Mutating a minibinder against a Scopulibacillus heme oxygenase

The target is a staphylobilin-producing heme oxygenase from Scopulibacillus, possibly one domain of it: MYVVVNTITTEDPEKIAERFRMSAPQLKECNGFVNMELWKADNKIEAISRWETKEDFEAYVNSDMFHQHHSHSRKAEKQTSQTQNSQASYYEGEVIA

The starting design is a helical minibinder of 88 residues: QTLLETIREIGREFPAEPAQRLAGRALEAEDDELGEILREAERVVEENRDRLSPRVRRLLERLIARAREHRSPFQVGFIFLEIAARAQ

This is the structural model for those sequences.
């Protein structure tokens, strides 16, 4: 199993979580997609996506990373974000229990 | 050339911290902020002109132009996350 973790530092984790939730139906249609989890903290989201193979994830990036994503957001407040260190990490994963 | 091959090529030369910063900003941006995000990306390219090869600068220019026409800020954010992950 290939695991991609997107760590997103944010002052509004619920806003980011909702954007991931809105993309989930399209993601479920990708070959080799297993699931996605969202871990939410006060200033951070961890979006953990699981793929049967690395090649399945790479095909997603190349063919459909840009699925029609209907981003719907209310412009709640205008805020200049501080420097944010968001990153992607990659793992070989195994369910052991 | 695939998008992932383009991302990998850009990542070899693009500075990691600016890519992470662009990604974070784009992931939080509203749809009407896309132009502002892409102008910031253009500024980063120009500020790093001396370290970026002519080929990578052209790849970045095309990627930005296509994003302006066809992508949301959220998608742009993921592209820069992928670039940052490959920056060293």
């Amino acid at each position: 199993m290939y695991v991609v973790v997107n760590t997103i530092t944010t002052e509004d984790p619920e806003k980011i979580a909702e954007r991931f939730r809105m993309s989930a139906p399209q993601l479920k249609e990708c070959n080799g997609f297993v699931n996605m989890e969202l871990w939410k903290a006060d200033n951070k989201i961890e979006a953990i996506s699981r793929w049967e193979t690395k090649e399945d994830f790479e095909a997603y990036v190349n063919s459909d990373m840009f699925h029609q994503h209907h981003s719907h957001s209310r412009k709640a407040e205008k805020q200049t974000s501080q420097t944010q260190n968001s990153q992607a990490s990659y793992y070989e994963g195994e369910v052991i229990a | 050339q695939t998008l992932l091959e383009t991302i990998r090529e850009i990542g070899r030369e693009f500075p990691a911290e600016p890519a992470q910063r662009l990604a974070g900003r784009a992931l939080e941006a509203e749809d009407d902020e896309l132009g502002e995000i892409l102008r910031e990306a253009e500024r980063v390219v120009e500020e790093n002109r001396d370290r970026l090869s002519p080929r990578v600068r052209r790849l970045l220019e095309r990627l930005i132009a296509r994003a302006r026409e066809h992508r949301s800020p959220f998608q742009v954010g993921f592209i820069f996350l992928e670039i940052a992950a490959r920056a060293q």

The site spans several parts of the target. One helical stretch presents Lys15, Arg19 and Phe20, and another presents Glu58, Val61, Asn62 and Phe66. Strands contribute Ile8, Ser86 through Ala88, and Tyr90, while a loop carries Ser81 through Thr83.

All structures and binding outcomes here are predicted, and none has been measured. Each trial mutates the binder and is compared with the baseline, the best design so far.

Trial 1 puts tyrosine in place of Leu4 and lysine in place of Ala85. By the model, this design is far less likely to bind. In the baseline, Leu4 on the first helix rests against target Glu58 and Val61, and Ala85 on the fifth helix against target Tyr90. The variant has no reliable placement on the target. Both new side chains are larger, so either may crowd its site.

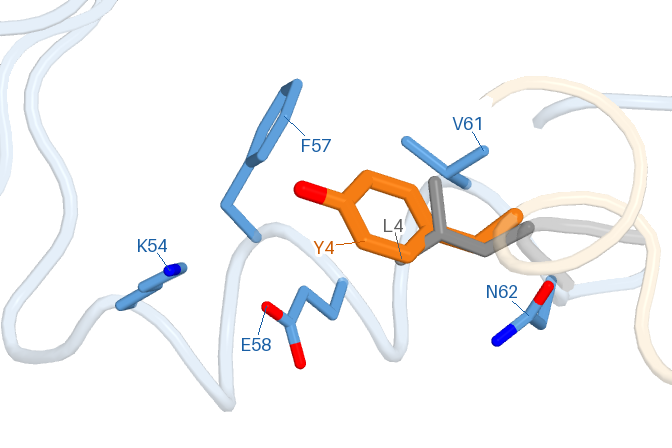
Tyrosine (orange) in place of Leu4 (gray), with target Glu58, Val61 and Asn62 among the residues in blue. Throughout, dashed lines are the polar contacts of just the one model drawn; a bond that most other predictions lack is treated as absent in the text.

Trial 2 tries glutamate in place of Leu3 and arginine in place of Leu27, and the model finds binding much less likely. These leucines cover target Phe66 and Ile8, respectively, and without them no dependable complex emerges. Burying a charge against a nonpolar surface is costly, which could apply at either position.

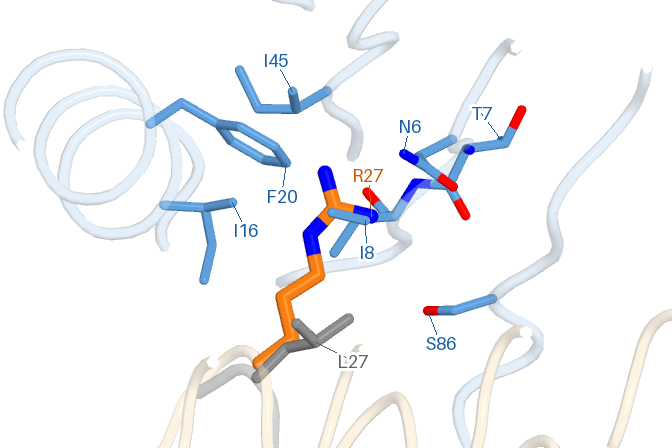
Arginine in place of Leu27, laid onto the baseline pose, near target Ile8, Ile16 and Phe20.

Trial 3 has phenylalanine in place of Gln75 and leucine in place of Ile79. The model rates it less likely to bind. Gln75, on the fifth helix, hydrogen-bonds to the backbone of target Phe66 and His67, whereas phenylalanine can only lean on them. Leu79 scarcely reaches the Phe66 that isoleucine packs against. Either loss could matter.

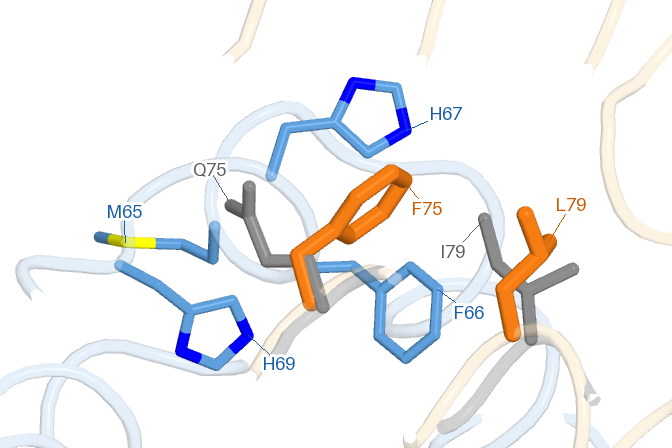
Phenylalanine in place of Gln75 and leucine in place of Ile79, beside target Phe66 and His67.

Trial 4 introduces alanine in place of Leu81. The design is far more likely to bind, by the model, and becomes the baseline. Leucine presses on target strand residues Asn6, Ser86 and Gln87, while alanine only grazes that surface. Binder Gln20 now forms a backbone-to-backbone hydrogen bond with target Ser86 and packs against Gln87, although binder Glu30 loses its salt bridge to target Lys15. The leucine probably holds the two proteins apart, so removing bulk lets other residues settle in.

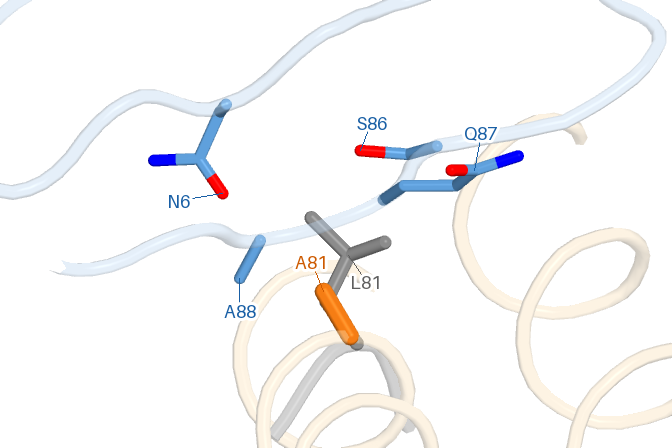
Alanine in place of Leu81, facing target Asn6, Ser86, Gln87 and Ala88.

Trial 5 combines glutamate in place of Leu27 with tyrosine in place of Gln75. Predicted binding becomes far less likely, and the model cannot settle on a pose. In this baseline Gln75 only brushes the target, while Leu27 still covers target Ile8. A charge at position 27 is therefore the stronger suspect, though the pair cannot separate the causes.

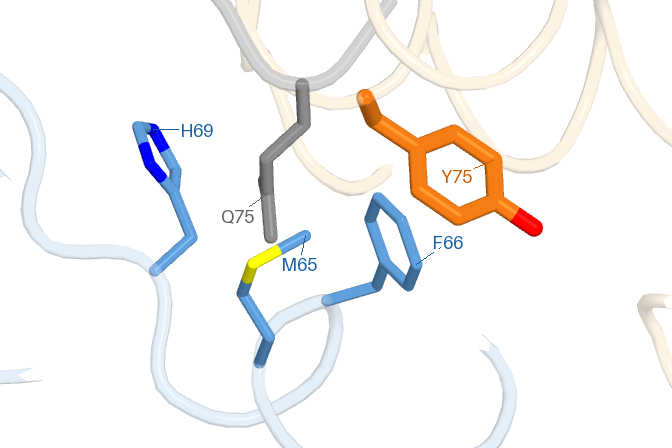
Tyrosine in place of Gln75, laid onto the baseline pose, near target Met65, Phe66 and His69.

Trial 6 uses serine in place of Leu4 and asparagine in place of Gln20. The model judges it much less likely to bind. Serine adds a hydrogen bond to target Asn62 but gives up the packing on Glu58 and Val61. The shorter asparagine keeps the backbone bond to target Ser86 but loses the hydrogen bond to Gln87. The new polar contact appears to be poor compensation.

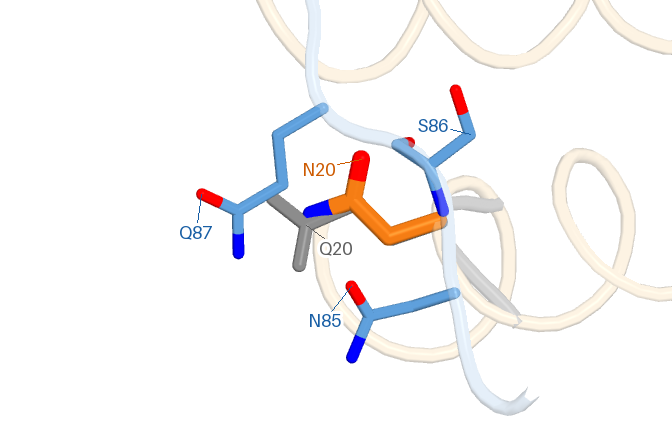
Asparagine in place of Gln20, alongside target Asn85, Ser86 and Gln87.

Trial 7 brings asparagine in place of Ala23 and valine in place of Gln75. This variant is far less likely to bind, by the model, and its position is uncertain. Both original residues touch the target only lightly, Ala23 at Ser86 and Gln75 around Phe66, so the contacts do not explain the result.

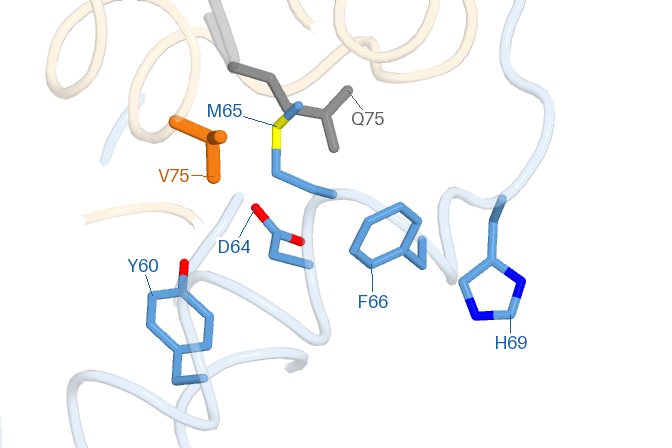
Valine in place of Gln75, with target Met65, Phe66 and His69.

Trial 8 sets leucine in place of Glu28 and alanine in place of Phe74. The predicted chance of binding falls steeply. Glu28, on the second helix, hydrogen-bonds to the target loop from Ser81 to Thr83, and Phe74 lies against target Arg19, Phe20 and Ser23. With both a polar anchor and an aromatic ring removed, no trustworthy pose remains.

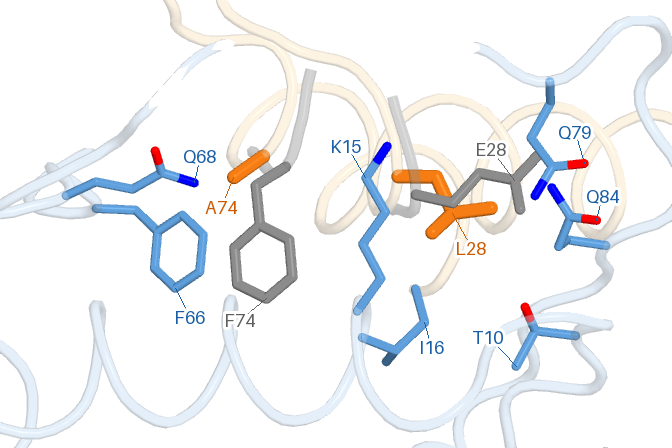
Leucine in place of Glu28 and alanine in place of Phe74, with target Lys15, Ile16 and Phe66.

Trial 9 makes one mutation, isoleucine in place of Glu28, and the model again finds binding far less likely. Isoleucine packs on target Lys15, Ile16 and Gln84, but its side chain cannot hydrogen-bond, and the links to the Ser81 to Thr83 loop disappear. Because the mutation stands alone, it is good evidence that nonpolar packing does not replace the carboxylate here.

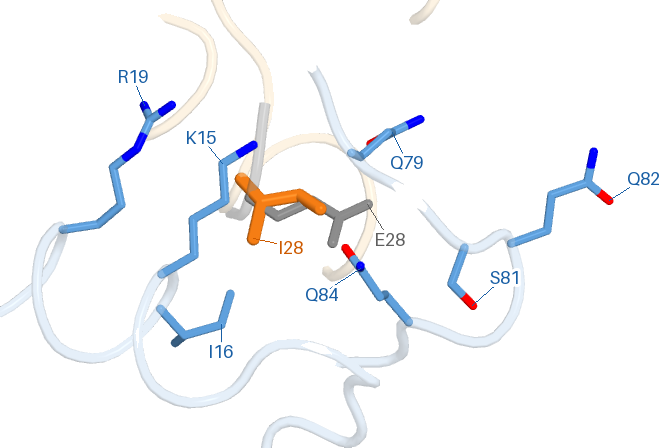
Isoleucine in place of Glu28, among target Lys15, Ile16, Ser81 and Gln84.

Trial 10 pairs isoleucine in place of Ala29 with alanine in place of Phe74. The result is much less likely to bind, by the model, with no clear docked arrangement. Ala29 sits in a loop and bonds through its backbone to target Arg19, which Phe74 also contacts. Losing the ring is a plausible cause shared with trial 8, but neither trial isolates it.

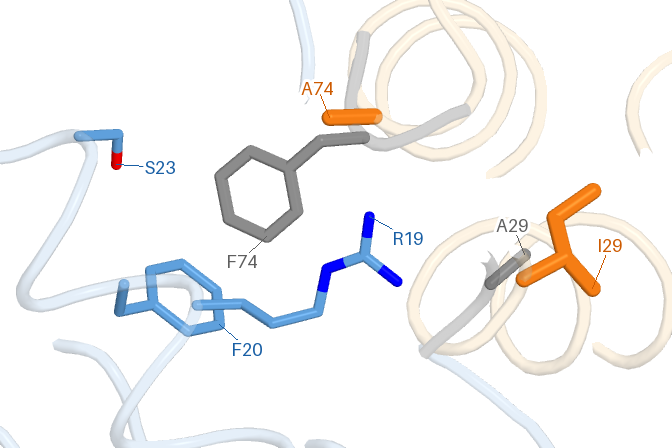
Alanine in place of Phe74 and isoleucine in place of Ala29, around target Arg19, Phe20 and Ser23.

Trial 11 puts arginine in place of Thr2 and valine in place of Ala41. The model makes this design more likely to bind, and both mutations join the baseline. Arginine rests on target Asn62, as threonine does, and position 41 on the third helix has no lasting target contact either way. The contacts leave this gain unexplained.

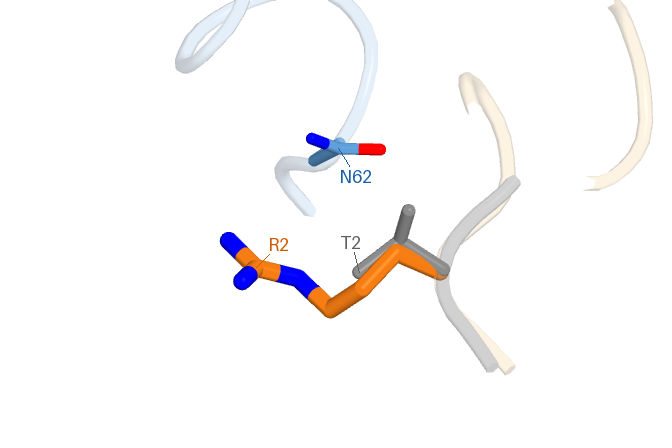
Arginine in place of Thr2, next to target Asn62.

Trial 12 tries isoleucine in place of Leu4 and leucine in place of Phe78. Binding is more likely, by the model, and both are carried forward. Isoleucine keeps the contacts with target Glu58 and Val61 and adds packing on Asn62. Phe78 touches target Phe57, Val61 and Phe66, whereas Leu78 sits against Phe20 and Phe66. Binder Leu3 also gains contact with target Val61. The pair seems to refine the fit while staying nonpolar, though neither mutation can take the credit alone.

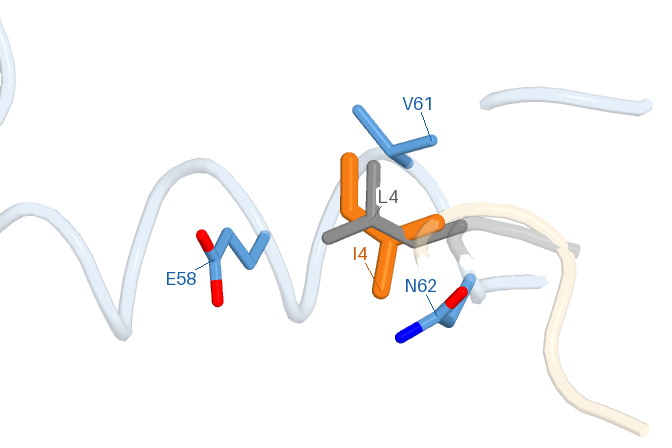
Isoleucine in place of Leu4, against target Glu58, Val61 and Asn62.

Trial 13 tests tyrosine in place of Gln75 by itself. The design is about as likely to bind as before, by the model, so the baseline stays. Tyrosine still packs on target Phe66 but loses glutamine's bond to that residue's backbone and its contact with His67. That bond thus looks dispensable. The result also points toward Glu27 as the trouble in trial 5, although the baseline has since changed.

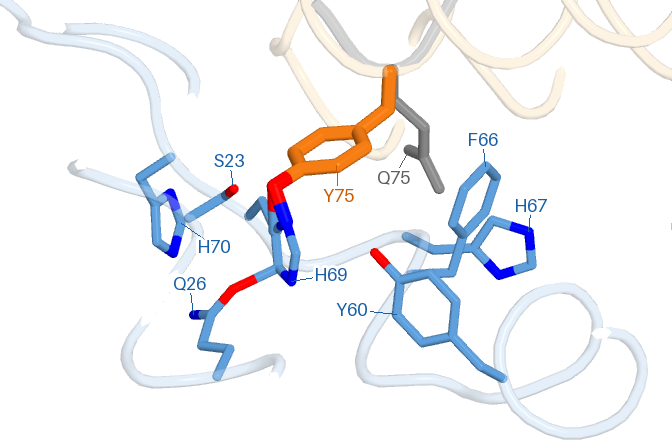
Tyrosine in place of Gln75, near target Phe66, His67 and His69.

Trial 14 introduces glutamine in place of Ile7, which the model rates far less likely to bind. Either side chain only skims target Val61. The losses appear on the fifth helix, where Ile79 leaves target Phe66, Glu82 leaves target Phe57, and Arg86 loses its hydrogen bond to target Tyr90. Ile7 may support the packing between binder helices that positions those residues.

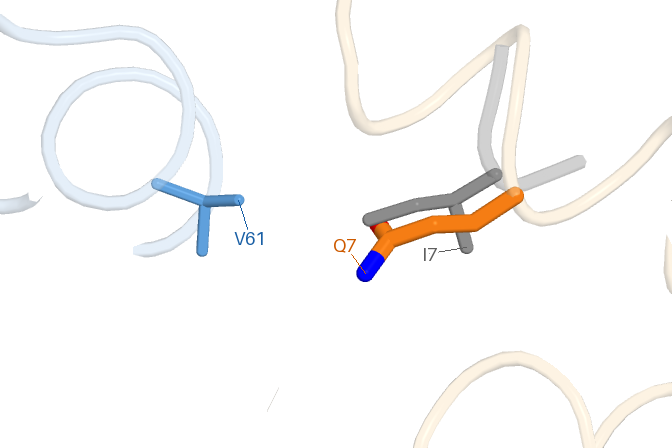
Glutamine in place of Ile7, near target Val61.

Trial 15 has leucine in place of Glu28 and aspartate in place of Ala85. By the model, binding is much less likely. Like isoleucine before it, Leu28 trades the loop hydrogen bonds for packing on target Lys15, Ile16 and Gln84. Asp85 keeps alanine's contacts with target Ala88 and Tyr90, but binder Glu82 loses hold of Tyr90. Both mutations may contribute.

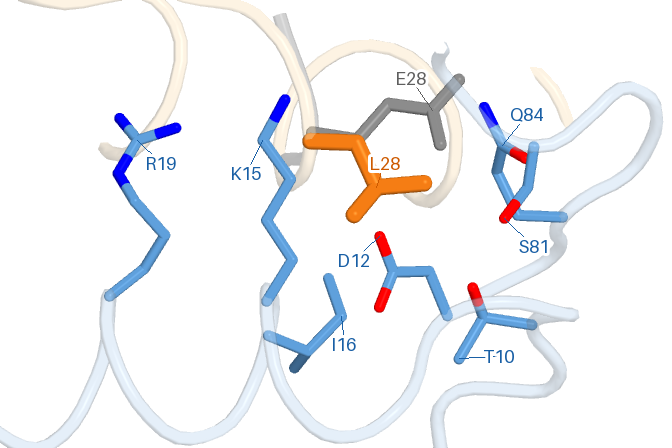
Leucine in place of Glu28, with target Lys15, Ile16, Ser81 and Gln84.

Trial 16 places valine in place of Glu82, and the design is less likely to bind, by the model. Glutamate packs on target Phe57 and Tyr90 and hydrogen-bonds to the tyrosine. The shorter valine hardly reaches Tyr90, and binder Arg86 loses contact with it too. This position appears to need both reach and a polar tip.

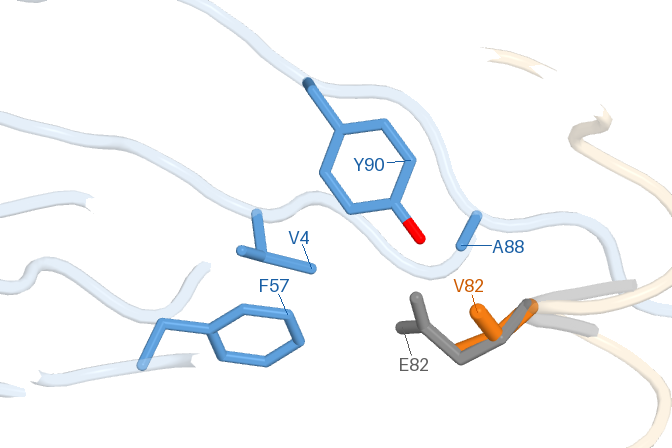
Valine in place of Glu82, with target Phe57, Ala88 and Tyr90.

Trial 17 uses phenylalanine in place of Ala85. The model finds it far less likely to bind. The ring touches target Ala88 and Tyr90, as alanine does, but binder Glu82 stops packing on Tyr90 and Arg86 loses it altogether. Bulk here probably displaces the neighbours, which would also fit the lysine and aspartate variants.

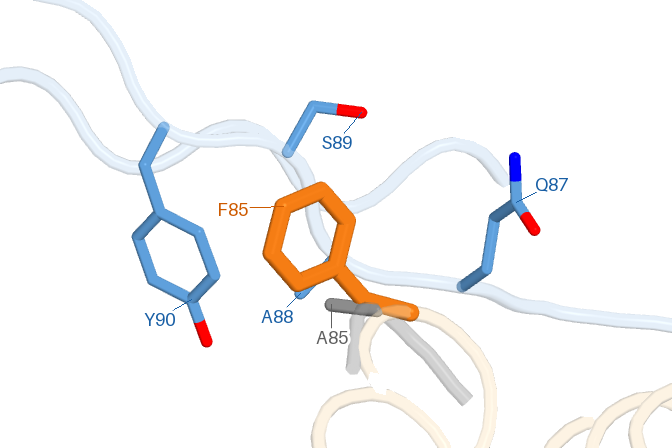
Phenylalanine in place of Ala85, over target Ala88 and Tyr90.

Trial 18 combines leucine in place of Glu28 with glutamine in place of Glu30. It is less likely to bind, by the model. Leu28 again forfeits the loop hydrogen bonds. Gln30 exchanges salt bridges with target Lys15 and Arg19 for hydrogen bonds to Arg19 and Ser73. The drop is milder than in the other Glu28 variants, so the cost of neutralizing Glu30 is unclear.

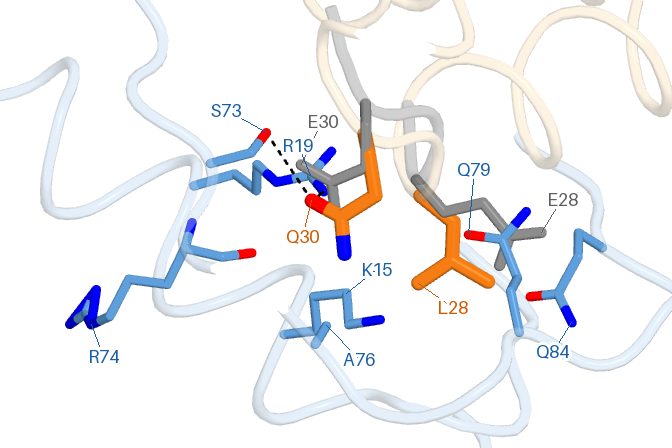
Leucine in place of Glu28 and glutamine in place of Glu30, near target Lys15, Arg19 and Ser73.

The best design overall comes from trial 12 and carries Arg2, Ile4, Val41, Leu78 and Ala81. By the model, it is far more likely to bind than the start, and its interface is predicted with confidence: QRLIETIREIGREFPAEPAQRLAGRALEAEDDELGEILREVERVVEENRDRLSPRVRRLLERLIARAREHRSPFQVGLIFAEIAARAQ

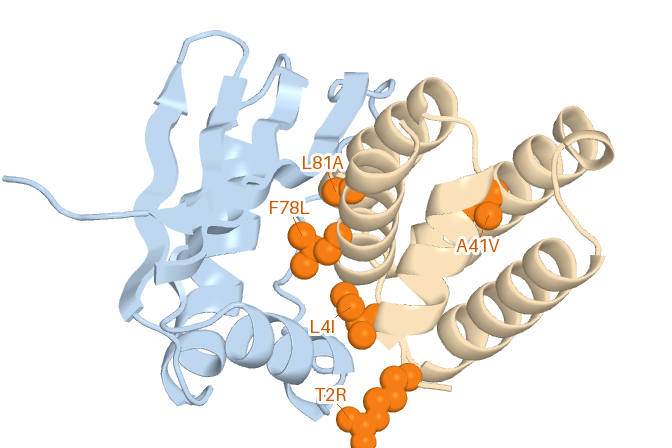
The final complex, with the target in pale blue, the binder in pale orange and the mutated side chains as orange spheres.

The predictions favor a binder that covers this target's nonpolar patches with hydrophobic side chains: Leu3 and Ile4 at target Val61, Leu27 at target Ile8, and Phe74, Leu78 and Ile79 across target Phe20 and Phe66. That evidence comes from paired mutations, but it argues against charges at positions 3 and 27. Binder Ile7 should stay hydrophobic despite its slight contact, while position 75 accepts glutamine or tyrosine.

Along the target strand from Ser86 to Tyr90, the predictions favor alanine at binder positions 81 and 85, apparently leaving room for Gln20, Glu82 and Arg86 to make their hydrogen bonds. They also favor Glu28 for the target's Ser81 to Thr83 loop, with Glu30 facing target Lys15 and Arg19. The clearest things to avoid are bulk against that strand and nonpolar replacements for Glu28 or Glu82.